Engineer: The target is a Photorhabdus protein listed as Photorhabdus luminescens subsp. laumondii TTO1 complete genome segment 8/17.

Target sequence: MAHIQLGNGEIINLTEAETRNSREAKGGYVYMLDNIAYKPMNLNNSIKSVFKNCDRSYGLPSVYLDVFNAKFSFQGSNGIDRNDDATIIKMKRIDTSNNSGNHFFQISHGGRANLENFINNESDKERLKRILRALCAARESNLKDIQGFYSSKGSNPILFCDIHCGTTPSLEIEELIEYTQNRMKNSLDD

Starting minibinder: MSVADRIIAFAQRRKAGEELSDAERAELHELAKALDSEDADEYIPDPTADAPFVLFKRGDYEVLYDGGPDGPNGALFLSRRARRRR

In silico complex, binder last:
């Protein structure tokens, strides 16, 4: 029986949540309730700091909704109940079913070509601006192992996930920015 | 100081973590409207936008300013260019 206890005493009950295995998650699972996902992590304030910087300073479009510290109750692999301090990542759950229009990408796993095709097929000027802005924010954030979702619909054509930051910009992100600049220069027939 | 150099100065302050005041953001907005190709290398405006959108290069810098995405804060990004011979 898993739950998250907030500092105000409110409880998020995870008993009925769908689960996905995650080696990174405290207790081994990501918990999904409807359109929200919760990823408990070992208590780590640097995760909060990274989120605040990416969201506030760079405007990085991502699936992250909040990162906060809480008590996380779960049954450990040895069958012993735990009630640990944890850092909780609260996220949008992106529907990637066949008719959603949403697609996962990971640049190191062929995702660059998928993004180039996505960019080439986009005809809406405002969505192209948002794609370029998303890529520039990723460069400013020095994202590593860049992954996320691209969407054929709506106002958020790219949302990043599993945010990890390095110390230098990715070469692939710089090349995708140049690719998008060239697409915009040539395509927007006035 | 050129219009492009003034935009770069704002972008440097934002990159250093400063928040621009409302008056400074309004000044930045007007600078982006005033930017032209004589001020910047490889300048790309969006002439159909209700708010300024510029992507330009100047000296060692590449700048994106989008003045009206979904609110008053906009996007203002500054990168250091790597020049490549081709």
């Amino acid at each position: 029986m898993a739950h998250i206890q907030l500092g105000n005493g409110e409880i998020i009950n995870l008993t009925e949540a769908e689960t996905r295995n995650s080696r990174e998650a405290k207790g081994g699972y990501v918990y999904m309730l409807d359109n929200i996902a919760y990823k408990p992590m070992n208590l780590n304030n640097s995760i909060k700091s990274v989120f605040k910087n990416c969201d506030r300073s760079y405007g990085l479009p991502s699936v992250y909704l909040d990162v906060f510290n809480a008590k996380f109750s779960f049954q450990g692999s040895n069958g012993i109940d735990r009630n640990d301090d944890a850092t909780i990542i609260k996220m949008k759950r992106i529907d990637t079913s066949n008719n959603s229009g949403n697609h996962f990408f990971q640049i190191s796993h062929g995702g660059r070509a998928n993004l180039e095709n996505f960019i080439n097929n986009e005809s809406d000027k405002e969505r192209l601006k948002r794609i370029l802005r998303a890529l520039c924010a990723a460069r400013e954030s020095n994202l590593k192992d860049i992954q996320g979702f691209y969407s054929s619909k709506g106002s958020n054509p790219i949302l990043f996930c599993d945010i990890h930051c390095g110390t230098t910009p990715s070469l692939e992100i710089e090349e995708l920015i140049e690719y998008t600049q060239n697409r915009m220069k040539n395509s927007l027939d006035d | 100081m050129s219009v492009a150099d003034r935009i770069i100065a704002f972008a440097q302050r934002r990159k250093a973590g400063e928040e621009l005041s409302d008056a400074e953001r309004a000044e930045l907005h007007e600078l982006a409207k005033a930017l032209d190709s004589e001020d910047a290398d490889e300048y790309i405006p969006d002439p159909t936008a209700d708010a300024p959108f510029v992507l330009f290069k100047r000296g060692d810098y590449e700048v994106l300013y989008d003045g009206g995405p979904d609110g008053p804060n906009g996007a203002l990004f500054l990168s250091r260019r790597a020049r490549r011979r081709r």

Analyst: Every structure and effect on binding described here is computed, not measured in a laboratory.

Engineer: I'm curious whether threonine in place of the binder's Lys15 leaves the target bound more firmly.

Analyst: No, less firmly, by prediction. The mutation removes a long, positive side chain from helix 1, but neither design has a reliable pose to explain the result. The starting design remains the parent, the design each new candidate is made from.

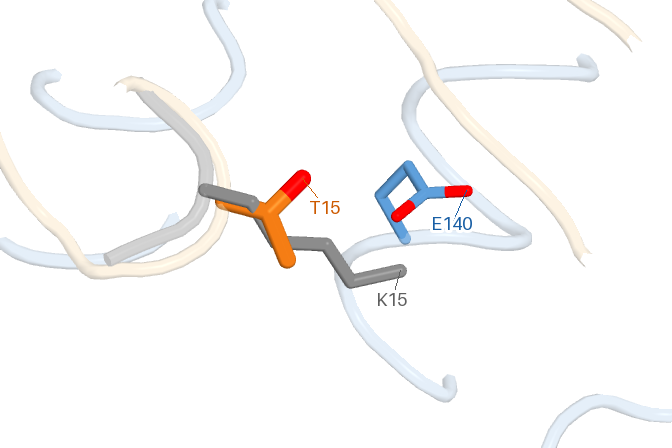
Threonine (orange) in place of binder Lys15 (gray), with target Glu140 (blue). Dashes in these pictures mark polar contacts in a single prediction; the text counts only contacts that most of the models share.

Engineer: What happens to binding with tyrosine in place of Lys15?

Analyst: It is predicted to deteriorate. An aromatic ring also leaves the binder's placement uncertain, so no contact accounts for the drop. Lys15 stays.

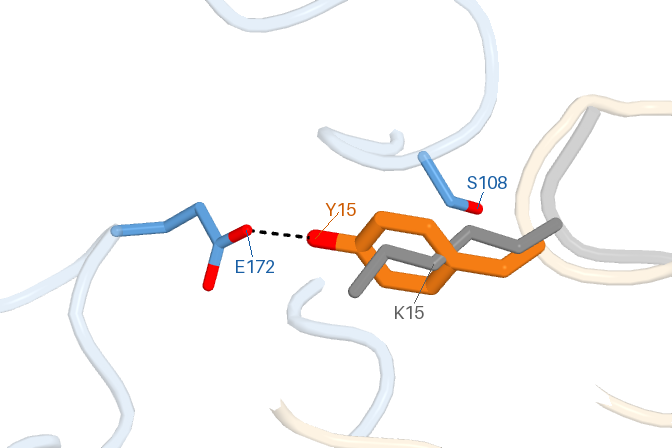
Tyrosine in place of binder Lys15, with target Ser108 and Glu172 and the parent overlaid on the candidate's pose.

Engineer: Does arginine in place of Pro45 impair binding?

Analyst: No, it improves predicted binding, and this candidate becomes the parent. The binder now has a defined pose, though Arg45, in strand 1, only grazes target Leu188. Proline lacks a backbone amide hydrogen and often disrupts strands, so its removal may matter more than the added charge.

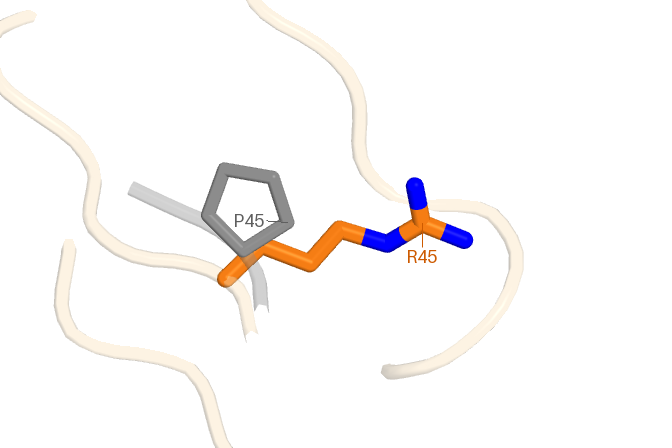
Arginine in place of binder Pro45, with no target residue near enough to show.

Engineer: Better, worse or a tie: serine in place of Tyr43 with glutamine in place of Phe53?

Analyst: Far worse in the prediction, with no dependable pose. In the parent, Tyr43 in strand 1 has no consistent target contact, while Phe53 in strand 2 rests against target Lys129 and Met184. Polar glutamine may replace that greasy contact poorly, but this candidate cannot separate the mutations. Neither is kept.

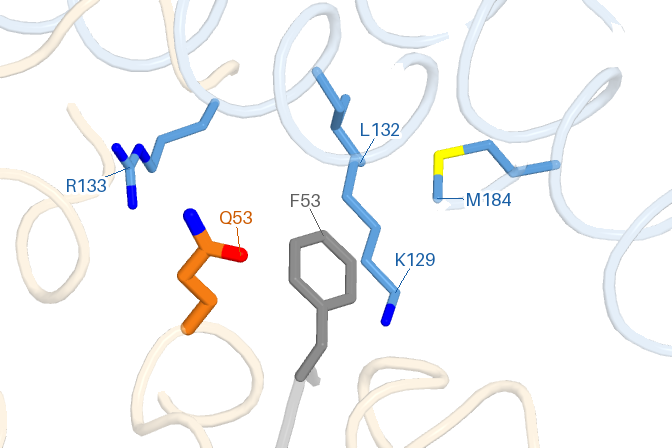
Glutamine in place of binder Phe53, overlaid on the parent's pose with target Lys129, Leu132, Arg133 and Met184.

Engineer: Serine in place of Tyr43 with phenylalanine in place of Leu64 would impair recognition. True?

Analyst: Not true; recognition is expected to improve, and both mutations enter the parent. Leu64 in strand 3 lies against target Arg133 and Cys136, and the larger phenylalanine also reaches Leu132, plausibly filling the patch better. Ser43 just brushes target Lys185. Binder Ser79 gains a hydrogen bond to target Glu140, while target Lys125 loses its salt bridge to binder Asp46 and hydrogen bond to Thr48. Neither mutation earns sole credit, but tolerance of Ser43 here casts suspicion on Gln53 in the previous candidate.

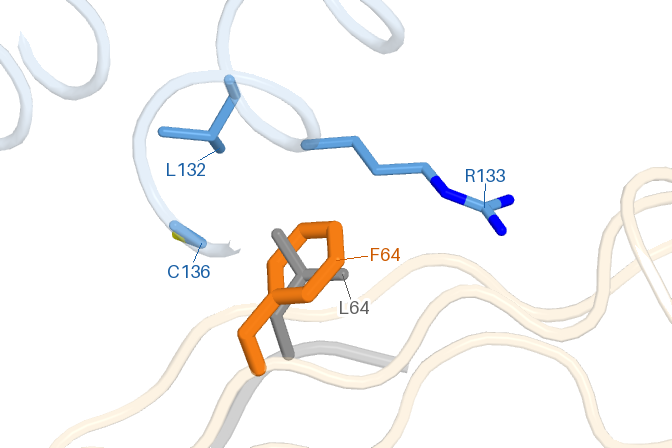
Phenylalanine in place of binder Leu64, with target Leu132, Arg133 and Cys136.

Engineer: Is the target held more firmly with lysine in place of Leu78?

Analyst: No, far less firmly as modelled, and the pose becomes uncertain. Leu78 in strand 4 only skims target Glu140, which hardly explains so large a drop. The leucine may support the binder's own fold, and it stays.

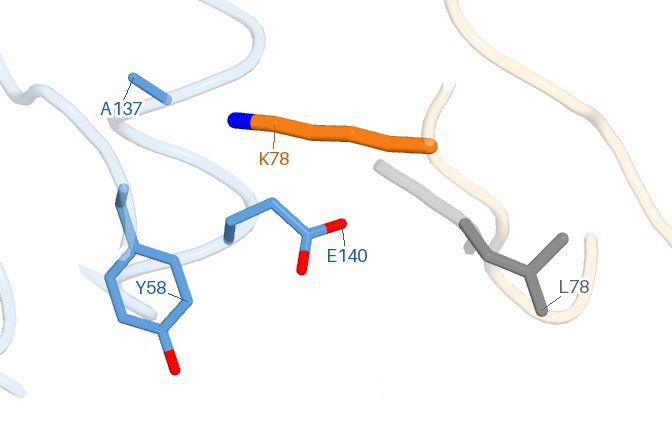
Lysine in place of binder Leu78, overlaid on the parent's pose with target Tyr58, Ala137 and Glu140.

Engineer: What happens with isoleucine in place of Lys15 and tyrosine in place of Phe77?

Analyst: Predicted binding deteriorates sharply, leaving no trustworthy pose. In the parent, Lys15 forms a salt bridge with target Glu140, and Phe77 in strand 4 nestles among target Tyr58, Cys136, Ala137 and Glu140. Isoleucine cannot make that bridge, and tyrosine's hydroxyl may not fit. Either could be responsible, and the parent stands.

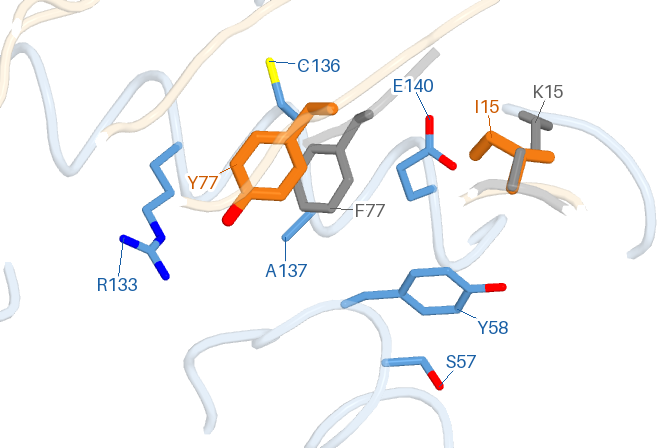
Tyrosine in place of binder Phe77 and isoleucine in place of Lys15, overlaid on the parent's pose with target Tyr58, Cys136, Ala137 and Glu140.

Engineer: Do isoleucine in place of Phe64 and glutamine in place of Leu78 impair binding?

Analyst: Yes, computed binding is severely impaired, and the placement is unresolved. Branched isoleucine may not cover target Leu132, Arg133 and Cys136 as the ring does. But position 78, at the fringe of target Glu140, again turns polar, so the cause is ambiguous. Both mutations are dropped.

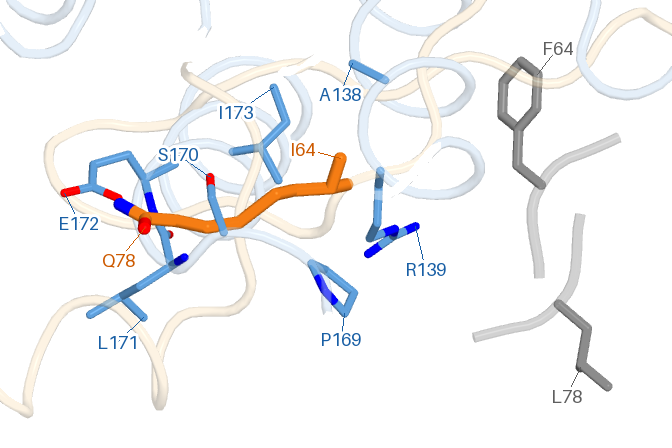
Isoleucine in place of binder Phe64 and glutamine in place of Leu78, overlaid on the parent's pose with target Ala138, Arg139 and Pro169 through Ile173.

Engineer: How would you tag leucine in place of Ile44 with glutamine in place of Ser79: better, worse or tie?

Analyst: Worse, by a wide predicted margin and without a clear pose. Ile44 in strand 1 leans on target Gln181 and Lys185. Ser79 in strand 4 sits against target Arg139 and hydrogen bonds to it and Glu140. Leucine favors strands less than isoleucine does, and glutamine may be too long for the serine's space. The parent keeps both original residues.

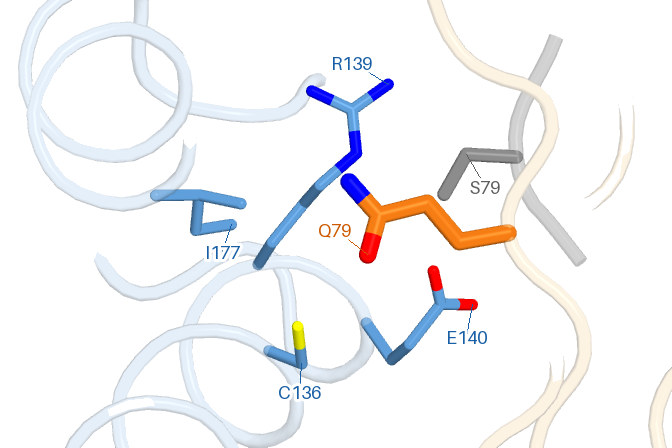
Glutamine in place of binder Ser79, with target Cys136, Arg139, Glu140 and Ile177.

Engineer: Aspartate in place of Lys15 with leucine in place of Phe77 would impair recognition. True?

Analyst: True, predicted recognition suffers greatly, and no convincing pose remains. Aspartate would put a negative charge where lysine pairs with target Glu140, and leucine offers less surface to the patch around target Tyr58 and Ala137. Both are plausible costs, and neither mutation carries forward.

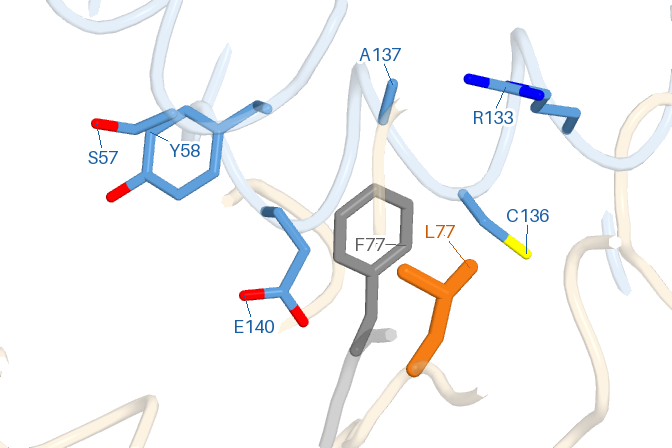
Leucine in place of binder Phe77, overlaid on the parent's pose with target Tyr58, Cys136, Ala137 and Glu140.

Engineer: I wonder whether isoleucine in place of Phe53 and tyrosine in place of Phe64 give a firmer hold than the parent's.

Analyst: No, the expected hold is much weaker, and the pose is unreliable. The parent's rings both meet target Leu132, with Phe53 also covering Lys129 and Met184, and Phe64 covering Arg133 and Cys136. Losing one ring could leave a gap, while a hydroxyl on the other could be costly to bury. Both phenylalanines stay.

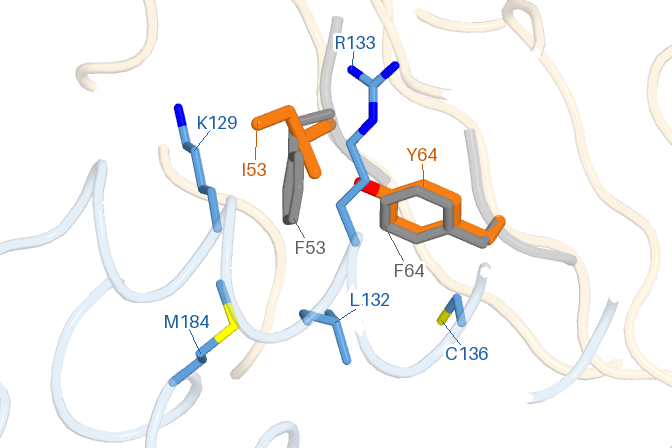
Tyrosine in place of binder Phe64 and isoleucine in place of Phe53, overlaid on the parent's pose with target Lys129, Leu132, Arg133, Cys136 and Met184.

Engineer: What happens when the binder carries glutamine in place of both Leu55 and Glu62?

Analyst: Binding is predicted to deteriorate, so the parent is unchanged. Leu55 in strand 2 contacts target Leu132 and Gln181; glutamine keeps the Gln181 contact and adds a hydrogen bond to it, but loses Leu132. In strand 3, Glu62's salt bridge with target Arg139 gives way to faint contacts with Arg139, Glu174 and Gln181. Binder Phe53 also loses target Leu132, and Ser79 its bond to target Glu140. The new hydrogen bond apparently cannot repay those losses.

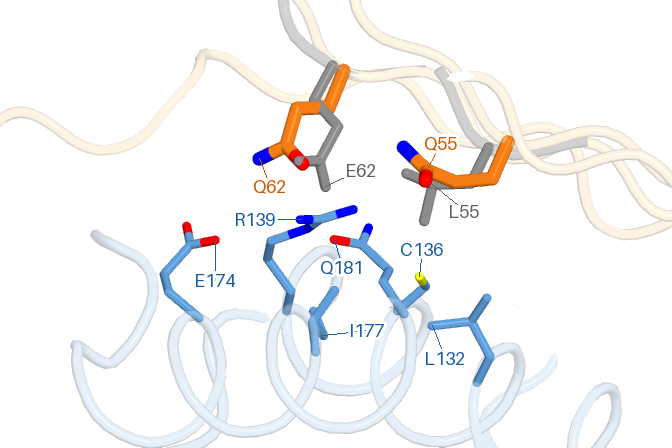
Glutamine in place of binder Leu55 and Glu62, with target Leu132, Arg139, Glu174 and Gln181.

Engineer: Does arginine in place of Ile44, with lysine in place of Arg83, impair binding?

Analyst: Yes, modelled binding is badly impaired, with no settled pose, and neither is kept. Arg83 lies in a loop without lasting target contact, whereas Ile44 meets target Gln181 and Lys185. A positive charge beside that lysine seems the likelier problem, though it is not tested alone.

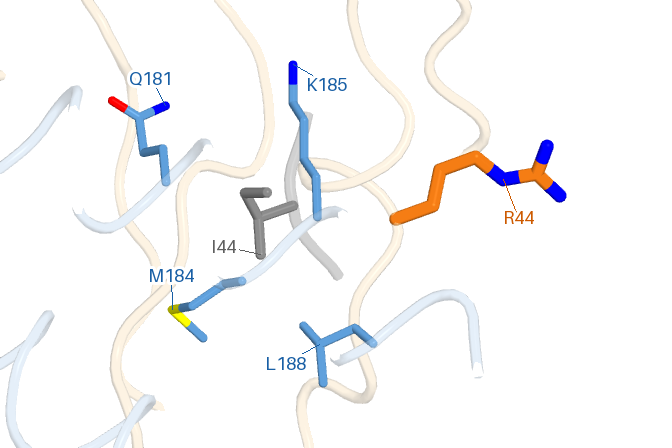
Arginine in place of binder Ile44, overlaid on the parent's pose with target Gln181, Met184, Lys185 and Leu188.

Engineer: Better, worse or a tie: phenylalanine in place of Asp46 with histidine in place of Phe77?

Analyst: Much worse by prediction, and the placement is again doubtful. Asp46 in strand 1 lies against target Lys129 and forms a salt bridge with it, despite the target's negative Glu126 nearby. Phenylalanine forfeits that pairing, and the more polar histidine may suit Phe77's largely nonpolar site poorly. The parent stands.

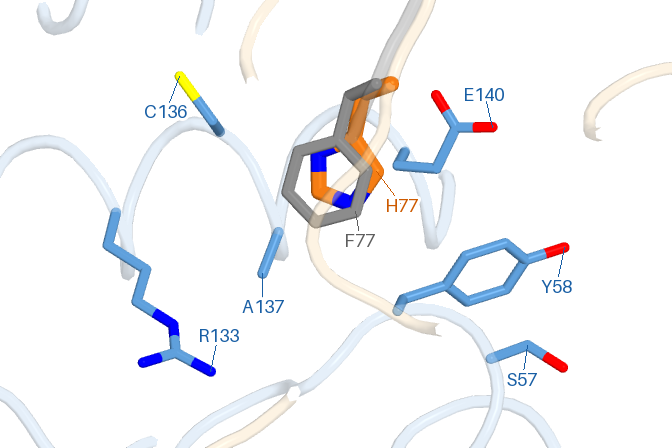
Histidine in place of binder Phe77, with target Tyr58, Cys136, Ala137 and Glu140.

Engineer: Valine in place of Ala40 would impair recognition. True?

Analyst: Not true; predicted recognition improves, making this the new parent. Neither residue at this loop position contacts the target consistently, so the effect is presumably indirect. Binder Asp46 regains its salt bridge and Thr48 its hydrogen bond with target Lys125, and binder Lys57 gains a hydrogen bond to target Gln181. Meanwhile, binder Ser79 loses its hydrogen bonds to target Arg139 and Glu140. The valine may shift how the sheet sits.

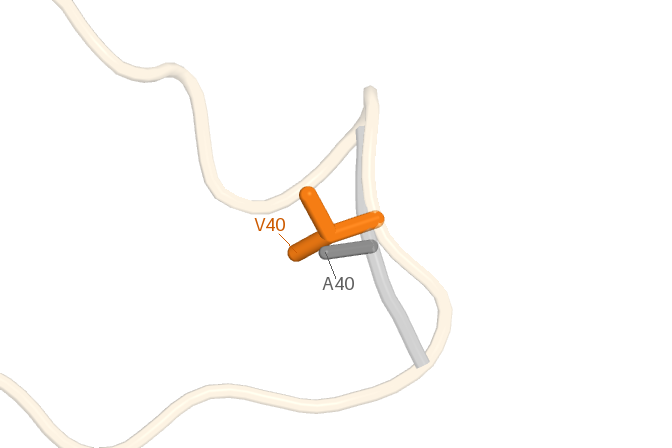
Valine in place of binder Ala40, with no target residue near enough to show.

Engineer: Does aspartate in place of Glu24 leave the target bound more firmly?

Analyst: No, about as firmly, according to the prediction. The mutation shortens a helix 2 side chain while keeping its charge, and neither version engages the target steadily. Glu24 stays.

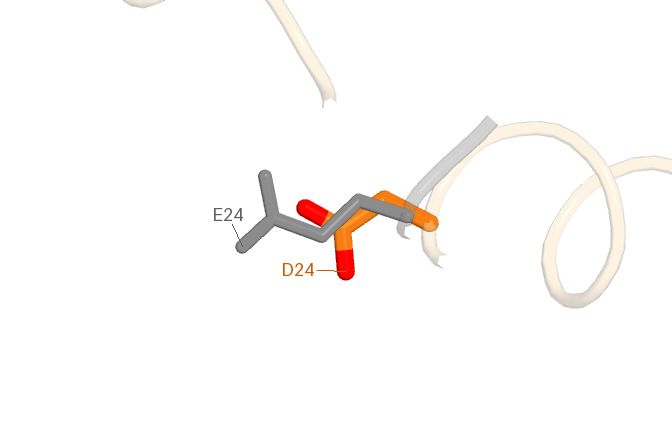
Aspartate in place of binder Glu24, with no target residue close enough to draw.

Engineer: Which design is best overall, and what does this target want?

Analyst: The best carries Val40, Ser43, Arg45 and Phe64, and is predicted to bind far better than the start, with a confidently modelled interface.

Its sequence: MSVADRIIAFAQRRKAGEELSDAERAELHELAKALDSEDVDESIRDPTADAPFVLFKRGDYEVFYDGGPDGPNGALFLSRRARRRR

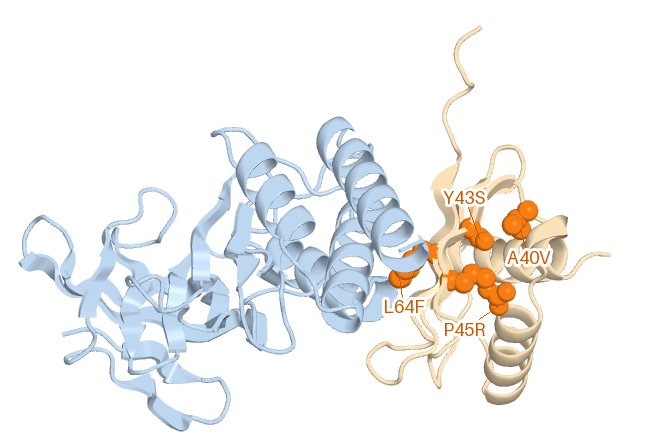
The final complex, with the target pale blue, the binder pale orange and the mutated side chains as orange spheres.

Analyst: The predictions favor a sheet that lays hydrophobic side chains across the target's helices. Binder Phe53, Leu55 and Phe64 gather around target Leu132, Phe77 covers target Tyr58, Cys136 and Ala137, and Ile44 meets target Gln181, Met184 and Lys185.

Complementary charges surround that core. Binder Lys15 pairs with target Glu140, Asp46 with Lys125 and Lys129, Lys57 with Glu178, Glu62 with Arg139, Asp66 with Arg133, and Asp70 with Arg130. Binder Arg14 hydrogen bonds to the backbone of target Ser57, and Thr48 to target Lys125.

The predictions disfavor candidates that make the core polar, replace its phenylalanines even with tyrosine, or remove the charges at binder positions 15, 46 or 62, although most of that evidence comes from paired mutations. They also favor valine over alanine at 40, arginine over proline at 45, and leucine over lysine at 78, so positions with little direct target contact deserve attention too.